The target surface in this study runs from greasy to acidic within a short span. Loop residues A95, G96, L97, E98, I99 and L101 lie beside strand residues F94, N120, A121, G124 and D125. Around them sit S122, S123, P179 and I180 in loops, and E105, Y106 and E183 in helices. A binder here meets nonpolar patches, exposed backbone and several negative charges.

The target is a DUF6593 domain-containing protein from an unclassified Peniophora. The binder is a nanobody, which reaches its target mainly through three loops, CDR1, CDR2 and CDR3. No laboratory measurement supports what follows: structures and binding outcomes alike are computed.

Target sequence: MELHFMSEDILNTIARDHHGKPVYRIATSSALIPINRTTTISRFEPCTHEDEKLDEATKTALEGDEGDTDLAGYDEHVVAQIVWHGMKQSVFKFAGLEILLKVDEYLPPTSVMKRRRTLNASSGDAYQWAFDERHCWLEEAASRPSGKGVVVAKFHQSVAGLKQNCKHSRLDIDRSLLPILDEVLVSFVWCERRRTERELKSTLGSLSQHL

Starting nanobody: QVQLVESGGGLVQAGGSLRLSCAVSGRTEDLPIMGWFRQAPGKEREFVAGILVKNGYTYVADSAKGRFTISRDNAKNSVYLQMDSLKPEDTALYYCAAREKPGFMYFATSEEYDYWGQGTQVTVSS

Co-folded model of the target and the binder:
Amino acid sequence: MELHFMSEDILNTIARDHHGKPVYRIATSSALIPINRTTTISRFEPCTHEDEKLDEATKTALEGDEGDTDLAGYDEHVVAQIVWHGMKQSVFKFAGLEILLKVDEYLPPTSVMKRRRTLNASSGDAYQWAFDERHCWLEEAASRPSGKGVVVAKFHQSVAGLKQNCKHSRLDIDRSLLPILDEVLVSFVWCERRRTERELKSTLGSLSQHL
Amino acid sequence: QVQLVESGGGLVQAGGSLRLSCAVSGRTEDLPIMGWFRQAPGKEREFVAGILVKNGYTYVADSAKGRFTISRDNAKNSVYLQMDSLKPEDTALYYCAAREKPGFMYFATSEEYDYWGQGTQVTVSS
């Protein structure tokens, strides 16, 4: 499965499949104070109730809006929220759980540099997010004889070009992960944001900037 | 056919402890999520604790954090709820439940569980 992100800002985007069908919204509130910014991750579901379906004329009017005009046929259901704290751990809130998890509880670090994080999936399988300055990918927890895990999801950054030739960033996800797609996406958002923070530290040498 | 049977309920004084057991029969694989729910008289069923059976990772509701521990015993095909520092407000009918589908976001959603036990009564006197 491919999730294409319509914006380079991973905290404010829509993820679509390779057919252009909307799958997720990622939206971050504009807090007056940078502390307690909340990213809300929502899943799109096709409208299932007749009262929620729009006629063709109404859909055409709504579809006359920018690059997300086809959203009128969908309901949104919150999957999770990420609360960003400046000096403290991020906190995850999953819909329907009423349970708050600190990032080190949800995604325990497995290395000294914290560039690897365990995802204990609700399927009972374990995976490992890994990232460096340029890359973010998910591996199965089981090692191969070569010492490398099997890559089951990989983020591809956008390709710059002429306006008509721009390619969106995408997350490539193995089909075996579809039962836990929400968990993969929620954990990805945090890991990719963490990667970009480390990229800025290594290139600018400044700790005062926040992106 | 999956069957869940709870045991270990009873009457206990406040500050006491109980251990609930959930015996699973009819299937020993492919139940990725198990949990405990409770229902007090006149209230809706609420989540208490959940476990990812394969890797033993656990979640406990905020009302029970630090007091209750969920665990498993693969050799006996059983899930346990250790309840310590019991309070009168813990008085309820306790249910074991299992879900065939993964879904971390569904741990506390009772409608998403496929199999339910009959429940075991826990009564905490003041």

Residues are numbered sequentially along each chain, not by an antibody scheme. The starting nanobody is the first baseline. Its placement on the target is not modelled with confidence, so its contacts cannot be listed reliably.

Trial 1: P32H, N55Y and M105I

Together, P32H in CDR1, N55Y in CDR2 and M105I in CDR3 are predicted to leave the binder's hold on the target looser than the baseline's. The baseline stays as it was. Neither the old side chains nor the new ones have a reliable placement, so no contact explains the result. The mutations differ in kind: P32H and N55Y bring in larger rings, while M105I exchanges one nonpolar chain for another. Their separate effects remain unknown.

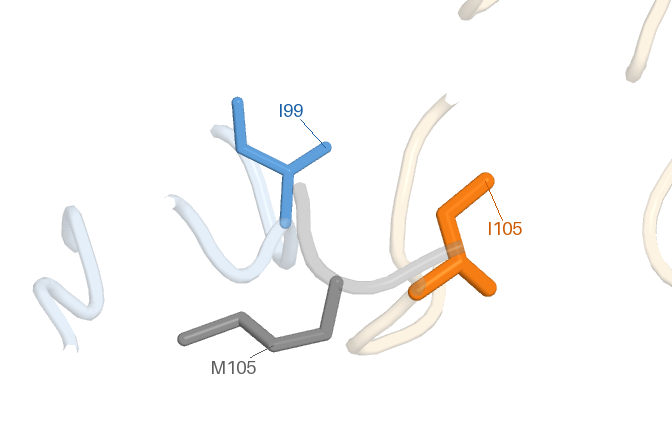
M105I near target residue I99, with the old binder laid onto the new pose; the old side chain is gray, the new one orange and the target's residue blue. These views use one predicted model apiece and draw its polar contacts as dashes; the text goes by what most predictions agree on, which may be fewer bonds.

Trial 2: P102H and G103H

Applied to this binder, P102H and G103H are predicted to be detrimental to binding the target, compared with the baseline, which is kept. Both positions are in CDR3, and neither can be placed dependably before or after the change. Two neighboring small residues become two bulky, polar histidines. Crowding is a possible reason, but the pair cannot show which replacement matters.

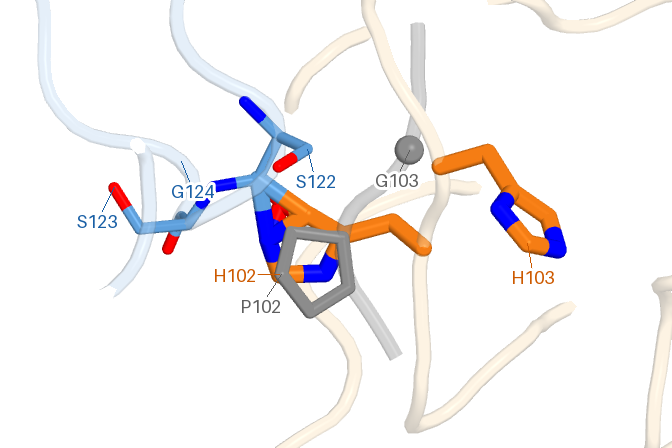
P102H and G103H near target residues S122, S123 and G124, with the old binder laid onto the new pose.

Trial 3: I33P and F104L

Once the I33P and F104L variant is adopted, the binder is expected to bind the target more loosely than the baseline, so neither mutation is carried forward. I33 is in CDR1 and F104 in CDR3. I33P introduces a rigid proline; F104L keeps a nonpolar side chain but gives up the aromatic ring. With no trustworthy contacts for either version, the loss cannot be assigned to one of them.

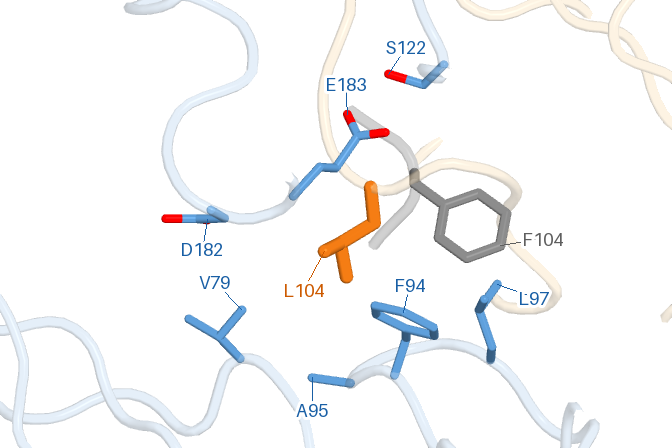
F104L near target residues F94, A95, L97, S122 and E183, with V79 and D182 also drawn.

Trial 4: L52Q

Bottom line on L52Q: poorer predicted binding than the baseline, which remains in place. This is a single mutation in CDR2, so the effect belongs to it alone. Leucine is nonpolar, whereas glutamine carries a polar amide. The pose is too uncertain to supply contacts, but the result suggests that position 52 favors a nonpolar side chain.

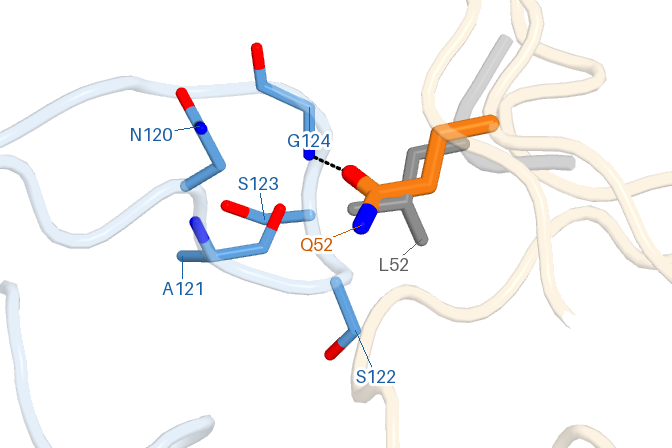
L52Q near target residues N120, A121, S122, S123 and G124.

Trial 5: P102K

If P102K goes ahead, the baseline is predicted to be the better binder of the target, and it is retained. The mutation replaces a compact, nonpolar CDR3 proline with a long, positively charged lysine. No dependable contact is seen for either residue. Because nothing else changes, the computed loss can be tied to position 102, where lysine's charge and length are probably unwelcome.

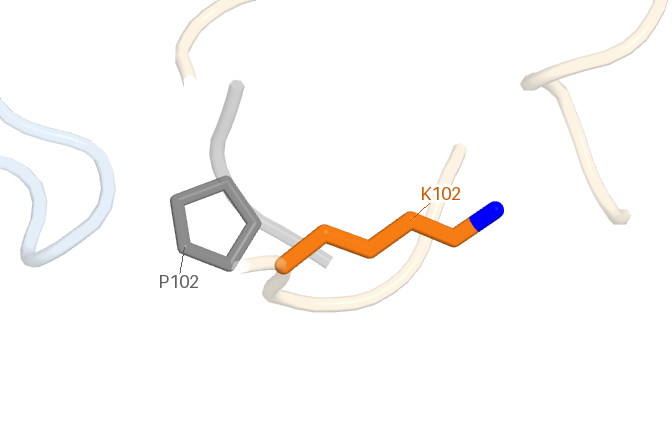
P102K, with the old binder laid onto the new pose; no target residue is close enough to be drawn.

Trial 6: P102A

For mutant P102A, the predicted classification is affinity-reducing relative to the baseline, which does not change. Alanine is small and nonpolar, so this mutation adds neither charge nor bulk at the CDR3 position. It does remove proline's ring. Contacts are again unresolved, but the loss suggests that the ring itself is useful, perhaps through its nonpolar surface or its rigidity.

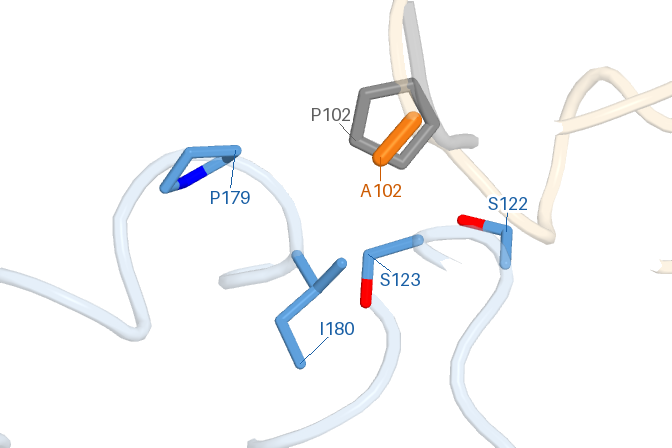
P102A near target residues S122, S123, P179 and I180.

Trial 7: G103H and A108M

G103H and A108M together are predicted to leave the binder's hold on the target looser than the baseline's, and both are set aside. Each replaces a small CDR3 residue with a much larger one: histidine is polar, methionine long and nonpolar. Added bulk may be poorly accommodated, although neither position has a reliable pose and the two effects cannot be separated.

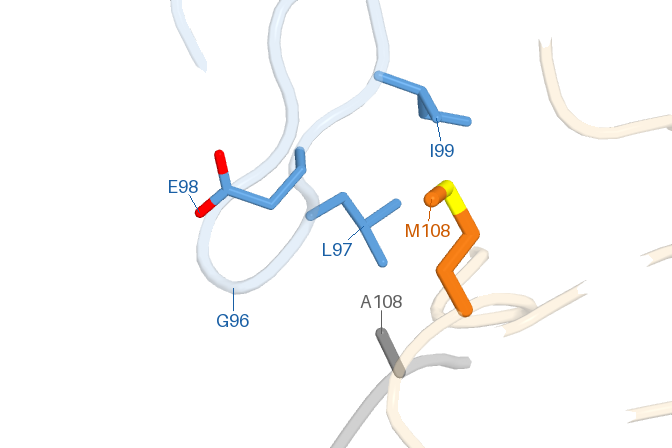
A108M near target residues G96, L97, E98 and I99.

Trial 8: Y57F and P102K

Applied to this binder, Y57F with P102K is predicted to be detrimental to binding the target, so the baseline stands. Y57F, in CDR2, removes a hydroxyl but keeps the aromatic ring. P102K places a charge in CDR3, and was also predicted to weaken binding on its own. That makes lysine a likely contributor here. With the contacts unresolved, the effect of Y57F remains open.

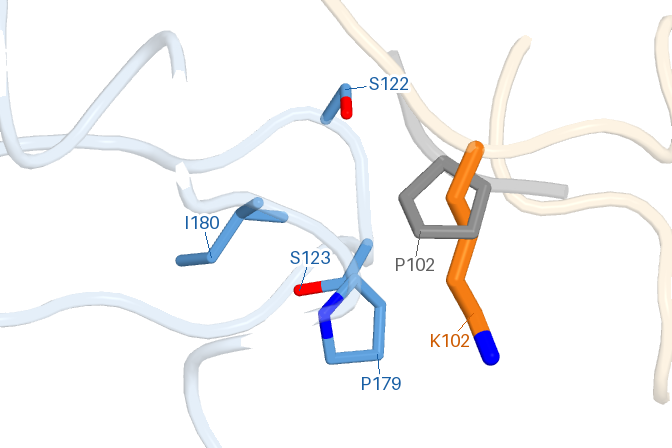
P102K near target residues S122, S123, P179 and I180.

Trial 9: F104D

Once the F104D variant is adopted, the binder is predicted to bind the target more loosely than the baseline, which is kept. The mutation exchanges a large, nonpolar aromatic ring in CDR3 for a short, negatively charged side chain. No firm contacts are available on either side of the change. Since F104D is tested alone, the result suggests that a charged residue is a poor substitute for phenylalanine here.

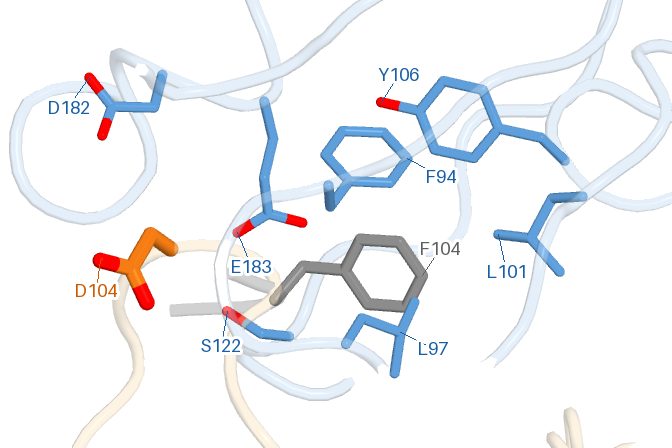
F104D near target residues F94, L97, Y106, S122 and E183, with L101 and D182 also drawn.

Trial 10: Y106G and A108S

Bottom line on Y106G and A108S: improved predicted binding over the baseline. Both CDR3 mutations are carried forward, and the variant becomes the new baseline.

Contacts can now be described. G106 only grazes the target's A95 and G96. S108 does more: its backbone hydrogen-bonds with that of G96, its side chain hydrogen-bonds to the backbone of G96 and E98, and it rests against L97 and E98. Serine's hydroxyl permits side-chain hydrogen bonds that alanine cannot make, a plausible benefit. Still, the mutations came together, and the old contacts are unknown, so the gain cannot be divided between them.

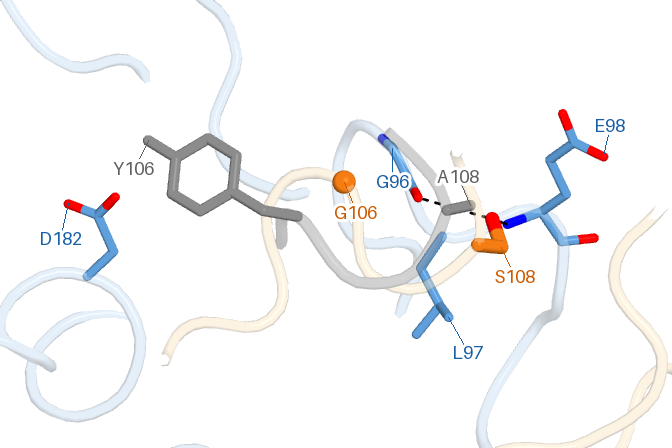
Y106G and A108S near target residues G96, L97 and E98, with D182 also drawn.

Trial 11: N55I, P102G and F104Q

If N55I, P102G and F104Q go ahead, the baseline is predicted to be by far the better binder of the target. It remains unchanged.

In the baseline, the side chain of N55 hydrogen-bonds to N120 and to the backbone of G124. P102 lies against S123, and F104 packs against F94, Y106, S122 and E183. None of these contacts can be placed confidently in the variant. Isoleucine cannot replace asparagine's side-chain hydrogen bonds, glycine lacks proline's ring, and glutamine lacks phenylalanine's. Any of these losses could contribute to the large drop.

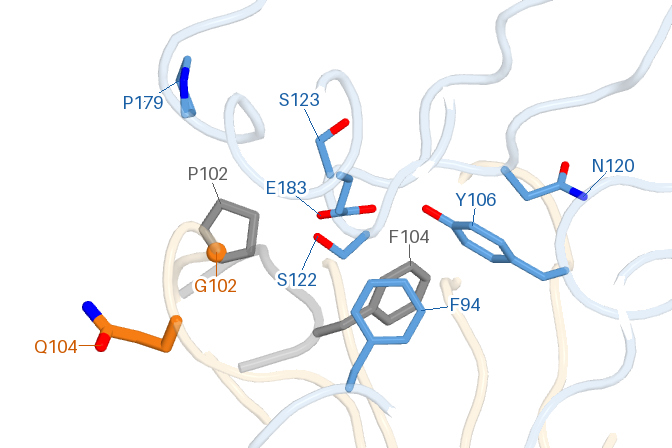
P102G and F104Q near target residues F94, Y106, S122, S123 and E183, with N120 and P179 also drawn and the variant laid onto the earlier design's pose.

Trial 12: L52F, Y57F and M105P

For the L52F, Y57F and M105P mutant, the predicted classification is strongly affinity-enhancing relative to the baseline. All three mutations are kept, giving a new baseline.

In CDR2, L52 packs against N120 and S122, while F52 packs against A121 and S122. Y57 hydrogen-bonds through its side chain to the backbone of E105 and packs on N120; F57 keeps only the packing. In CDR3, M105 rests on V79 and A95, whereas P105 makes only slight contact with A95 and D182. Meanwhile, N55 gains packing on N120 and side-chain hydrogen bonds to the backbone of A121 and D125, though S108 loses its hydrogen bond to E98. The richer N55 contacts may help, but the trio does not reveal which mutation brings the gain.

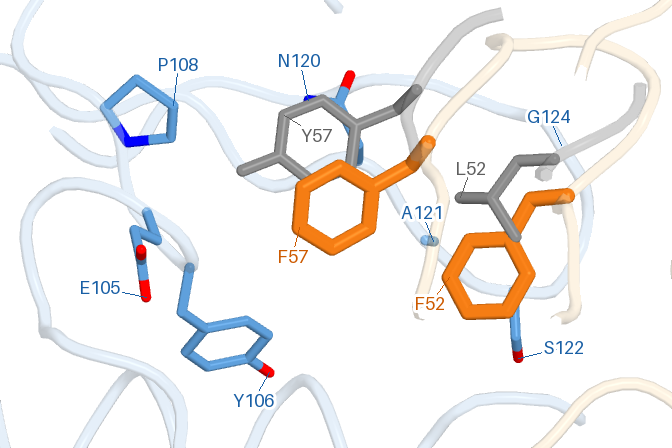
L52F and Y57F near target residues E105, Y106, N120, A121 and S122, with P108 and G124 also drawn.

Trial 13: Y59W, F104L and P105Y

Together, Y59W, F104L and P105Y are predicted to leave the binder's hold on the target looser than the baseline's, and none is retained.

Y59, in CDR2, packs against L97, I99 and L101; W59 keeps only L101. In CDR3, L104 still touches F94, Y106 and E183, as F104 does, but without an aromatic ring. Y105 packs on A95, where P105 makes only light contact. G106, S108 and T109 each gain a hydrogen bond to the target's backbone, while N55 loses its packing on N120. The new bonds evidently do not compensate in the prediction; reduced nonpolar contact at position 59 is one possible reason.

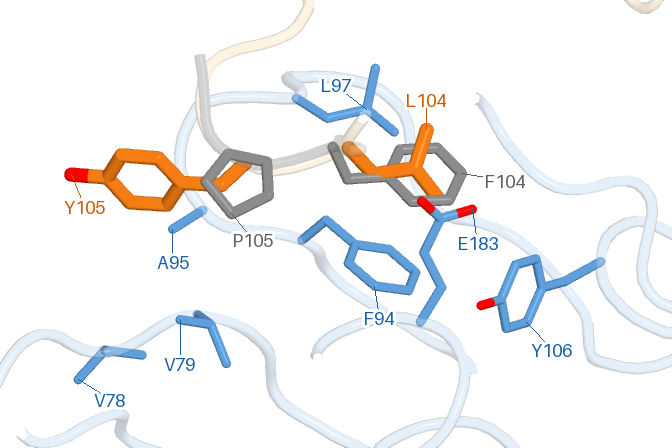
F104L and P105Y near target residues F94, A95, Y106 and E183, with V78, V79 and L97 also drawn.

Trial 14: L31I and F104V

Applied to this binder, L31I with F104V is predicted to be severely detrimental to binding the target. The baseline is kept.

Position 31, in CDR1, has no lasting contact with the target before or after its mutation. At position 104, phenylalanine's packing on F94, Y106 and E183 gives way to valine's faint contact with F94, A95, L97 and S122. N55 also loses its packing on N120 and its hydrogen bond to the backbone of D125. Valine is probably too small to fill phenylalanine's place, although L31I has not been tested separately.

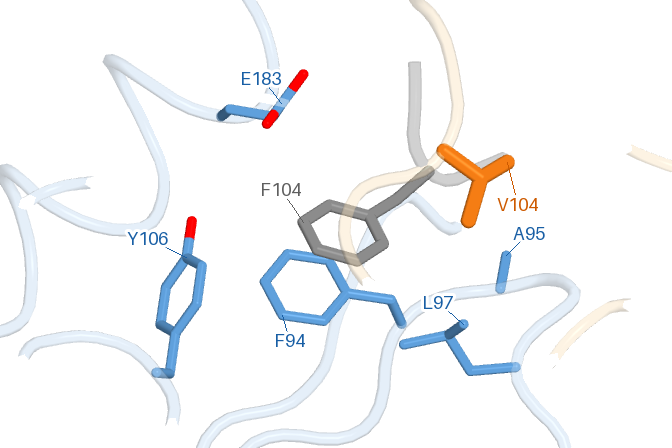
F104V near target residues F94, A95, L97, Y106 and E183.

Trial 15: N55Q, Y59I and F107L

Once the N55Q, Y59I and F107L variant is adopted, the binder is predicted to bind the target more loosely than the baseline. No mutation from this set is carried forward.

In CDR2, N55 packs on N120 and G124 and hydrogen-bonds through its side chain to the backbone of A121 and D125. Q55 retains only the packing on N120. I59 keeps Y59's contacts with L97 and I99 but loses L101. In CDR3, F107 makes light contact with L97; L107 packs there more firmly and forms a backbone-to-backbone hydrogen bond with G96. G106 and S108 also gain hydrogen bonds, to the backbone of A95 and E98 respectively. The lost N55 contacts may outweigh these gains: glutamine has the same amide as asparagine, but on a longer chain.

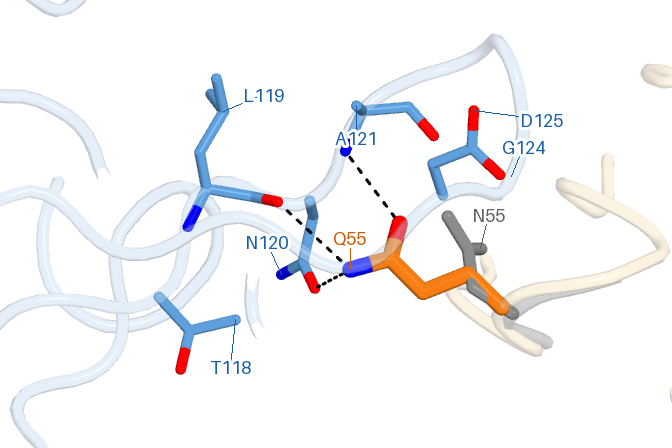
N55Q near target residues N120, A121, G124 and D125, with T118 and L119 also drawn.

Trial 16: F107L

Bottom line on F107L: improved predicted binding over the baseline. The mutation is adopted.

F107 touches L97 only lightly. L107 packs against it and adds a backbone-to-backbone hydrogen bond with G96. G106 gains a similar bond with G96, and the S108 side chain hydrogen-bonds to the backbone of E98. F57 now packs on L101, while Y59 no longer does. Tested alone, F107L earns the credit: leucine's smaller nonpolar side chain appears to suit this place beside L97. The loss in trial 15 therefore probably lies with N55Q, Y59I or both.

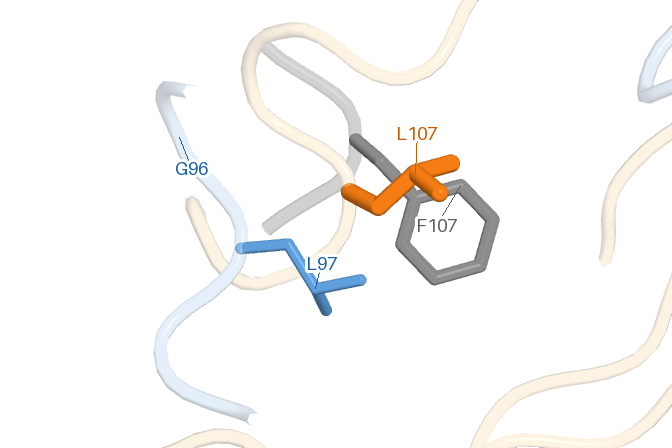
F107L near target residues G96 and L97.

The overall best

The trial 16 variant is the best design overall, and is predicted to bind far more tightly than the starting nanobody. It carries L52F, Y57F, M105P, Y106G, F107L and A108S, and its modelled interface is confident.

Final nanobody: QVQLVESGGGLVQAGGSLRLSCAVSGRTEDLPIMGWFRQAPGKEREFVAGIFVKNGFTYVADSAKGRFTISRDNAKNSVYLQMDSLKPEDTALYYCAAREKPGFPGLSTSEEYDYWGQGTQVTVSS

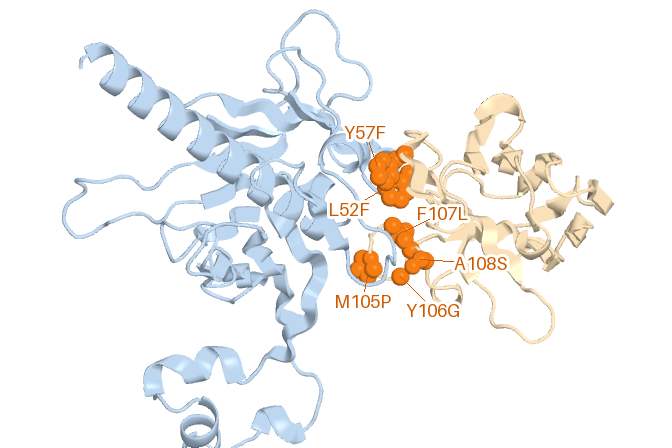
The whole final complex, with the target pale blue, the binder pale orange, and the side chains that differ from the start shown as orange spheres.

What this target favors in a binder

The predictions favor a large aromatic residue at binder position 104. F104 packs against F94, L97, Y106, S122 and E183. Aspartate alone weakens binding, and every set containing leucine, glutamine or valine there also loses. At 102, proline is favored beside S122 and S123; lysine and alanine each fail alone. Glycine at 103 is worth keeping, though histidine was tested there only in combinations.

In CDR2, position 52 favors a nonpolar side chain: glutamine weakens binding, while phenylalanine belongs to a successful trio. N55 offers a compact amide that hydrogen-bonds to the backbone of A121, G124 and D125; its replacements all lose, but never alone. Aromatic residues suit 57 and 59, beside the nonpolar L97, I99, L101 and Y106, although the evidence at both comes from combinations.

Along G96 and L97, leucine at 107 has the clearest support. Glycine at 106 and serine at 108 are favored as a pair, and proline at 105 only as part of its trio. K54 and K65 form salt bridges with D125 and E105, so keeping their positive charge is sensible, though neither was varied. What the predictions advise against most clearly is a polar side chain at 52, a negative charge at 104, and either lysine or alanine at 102.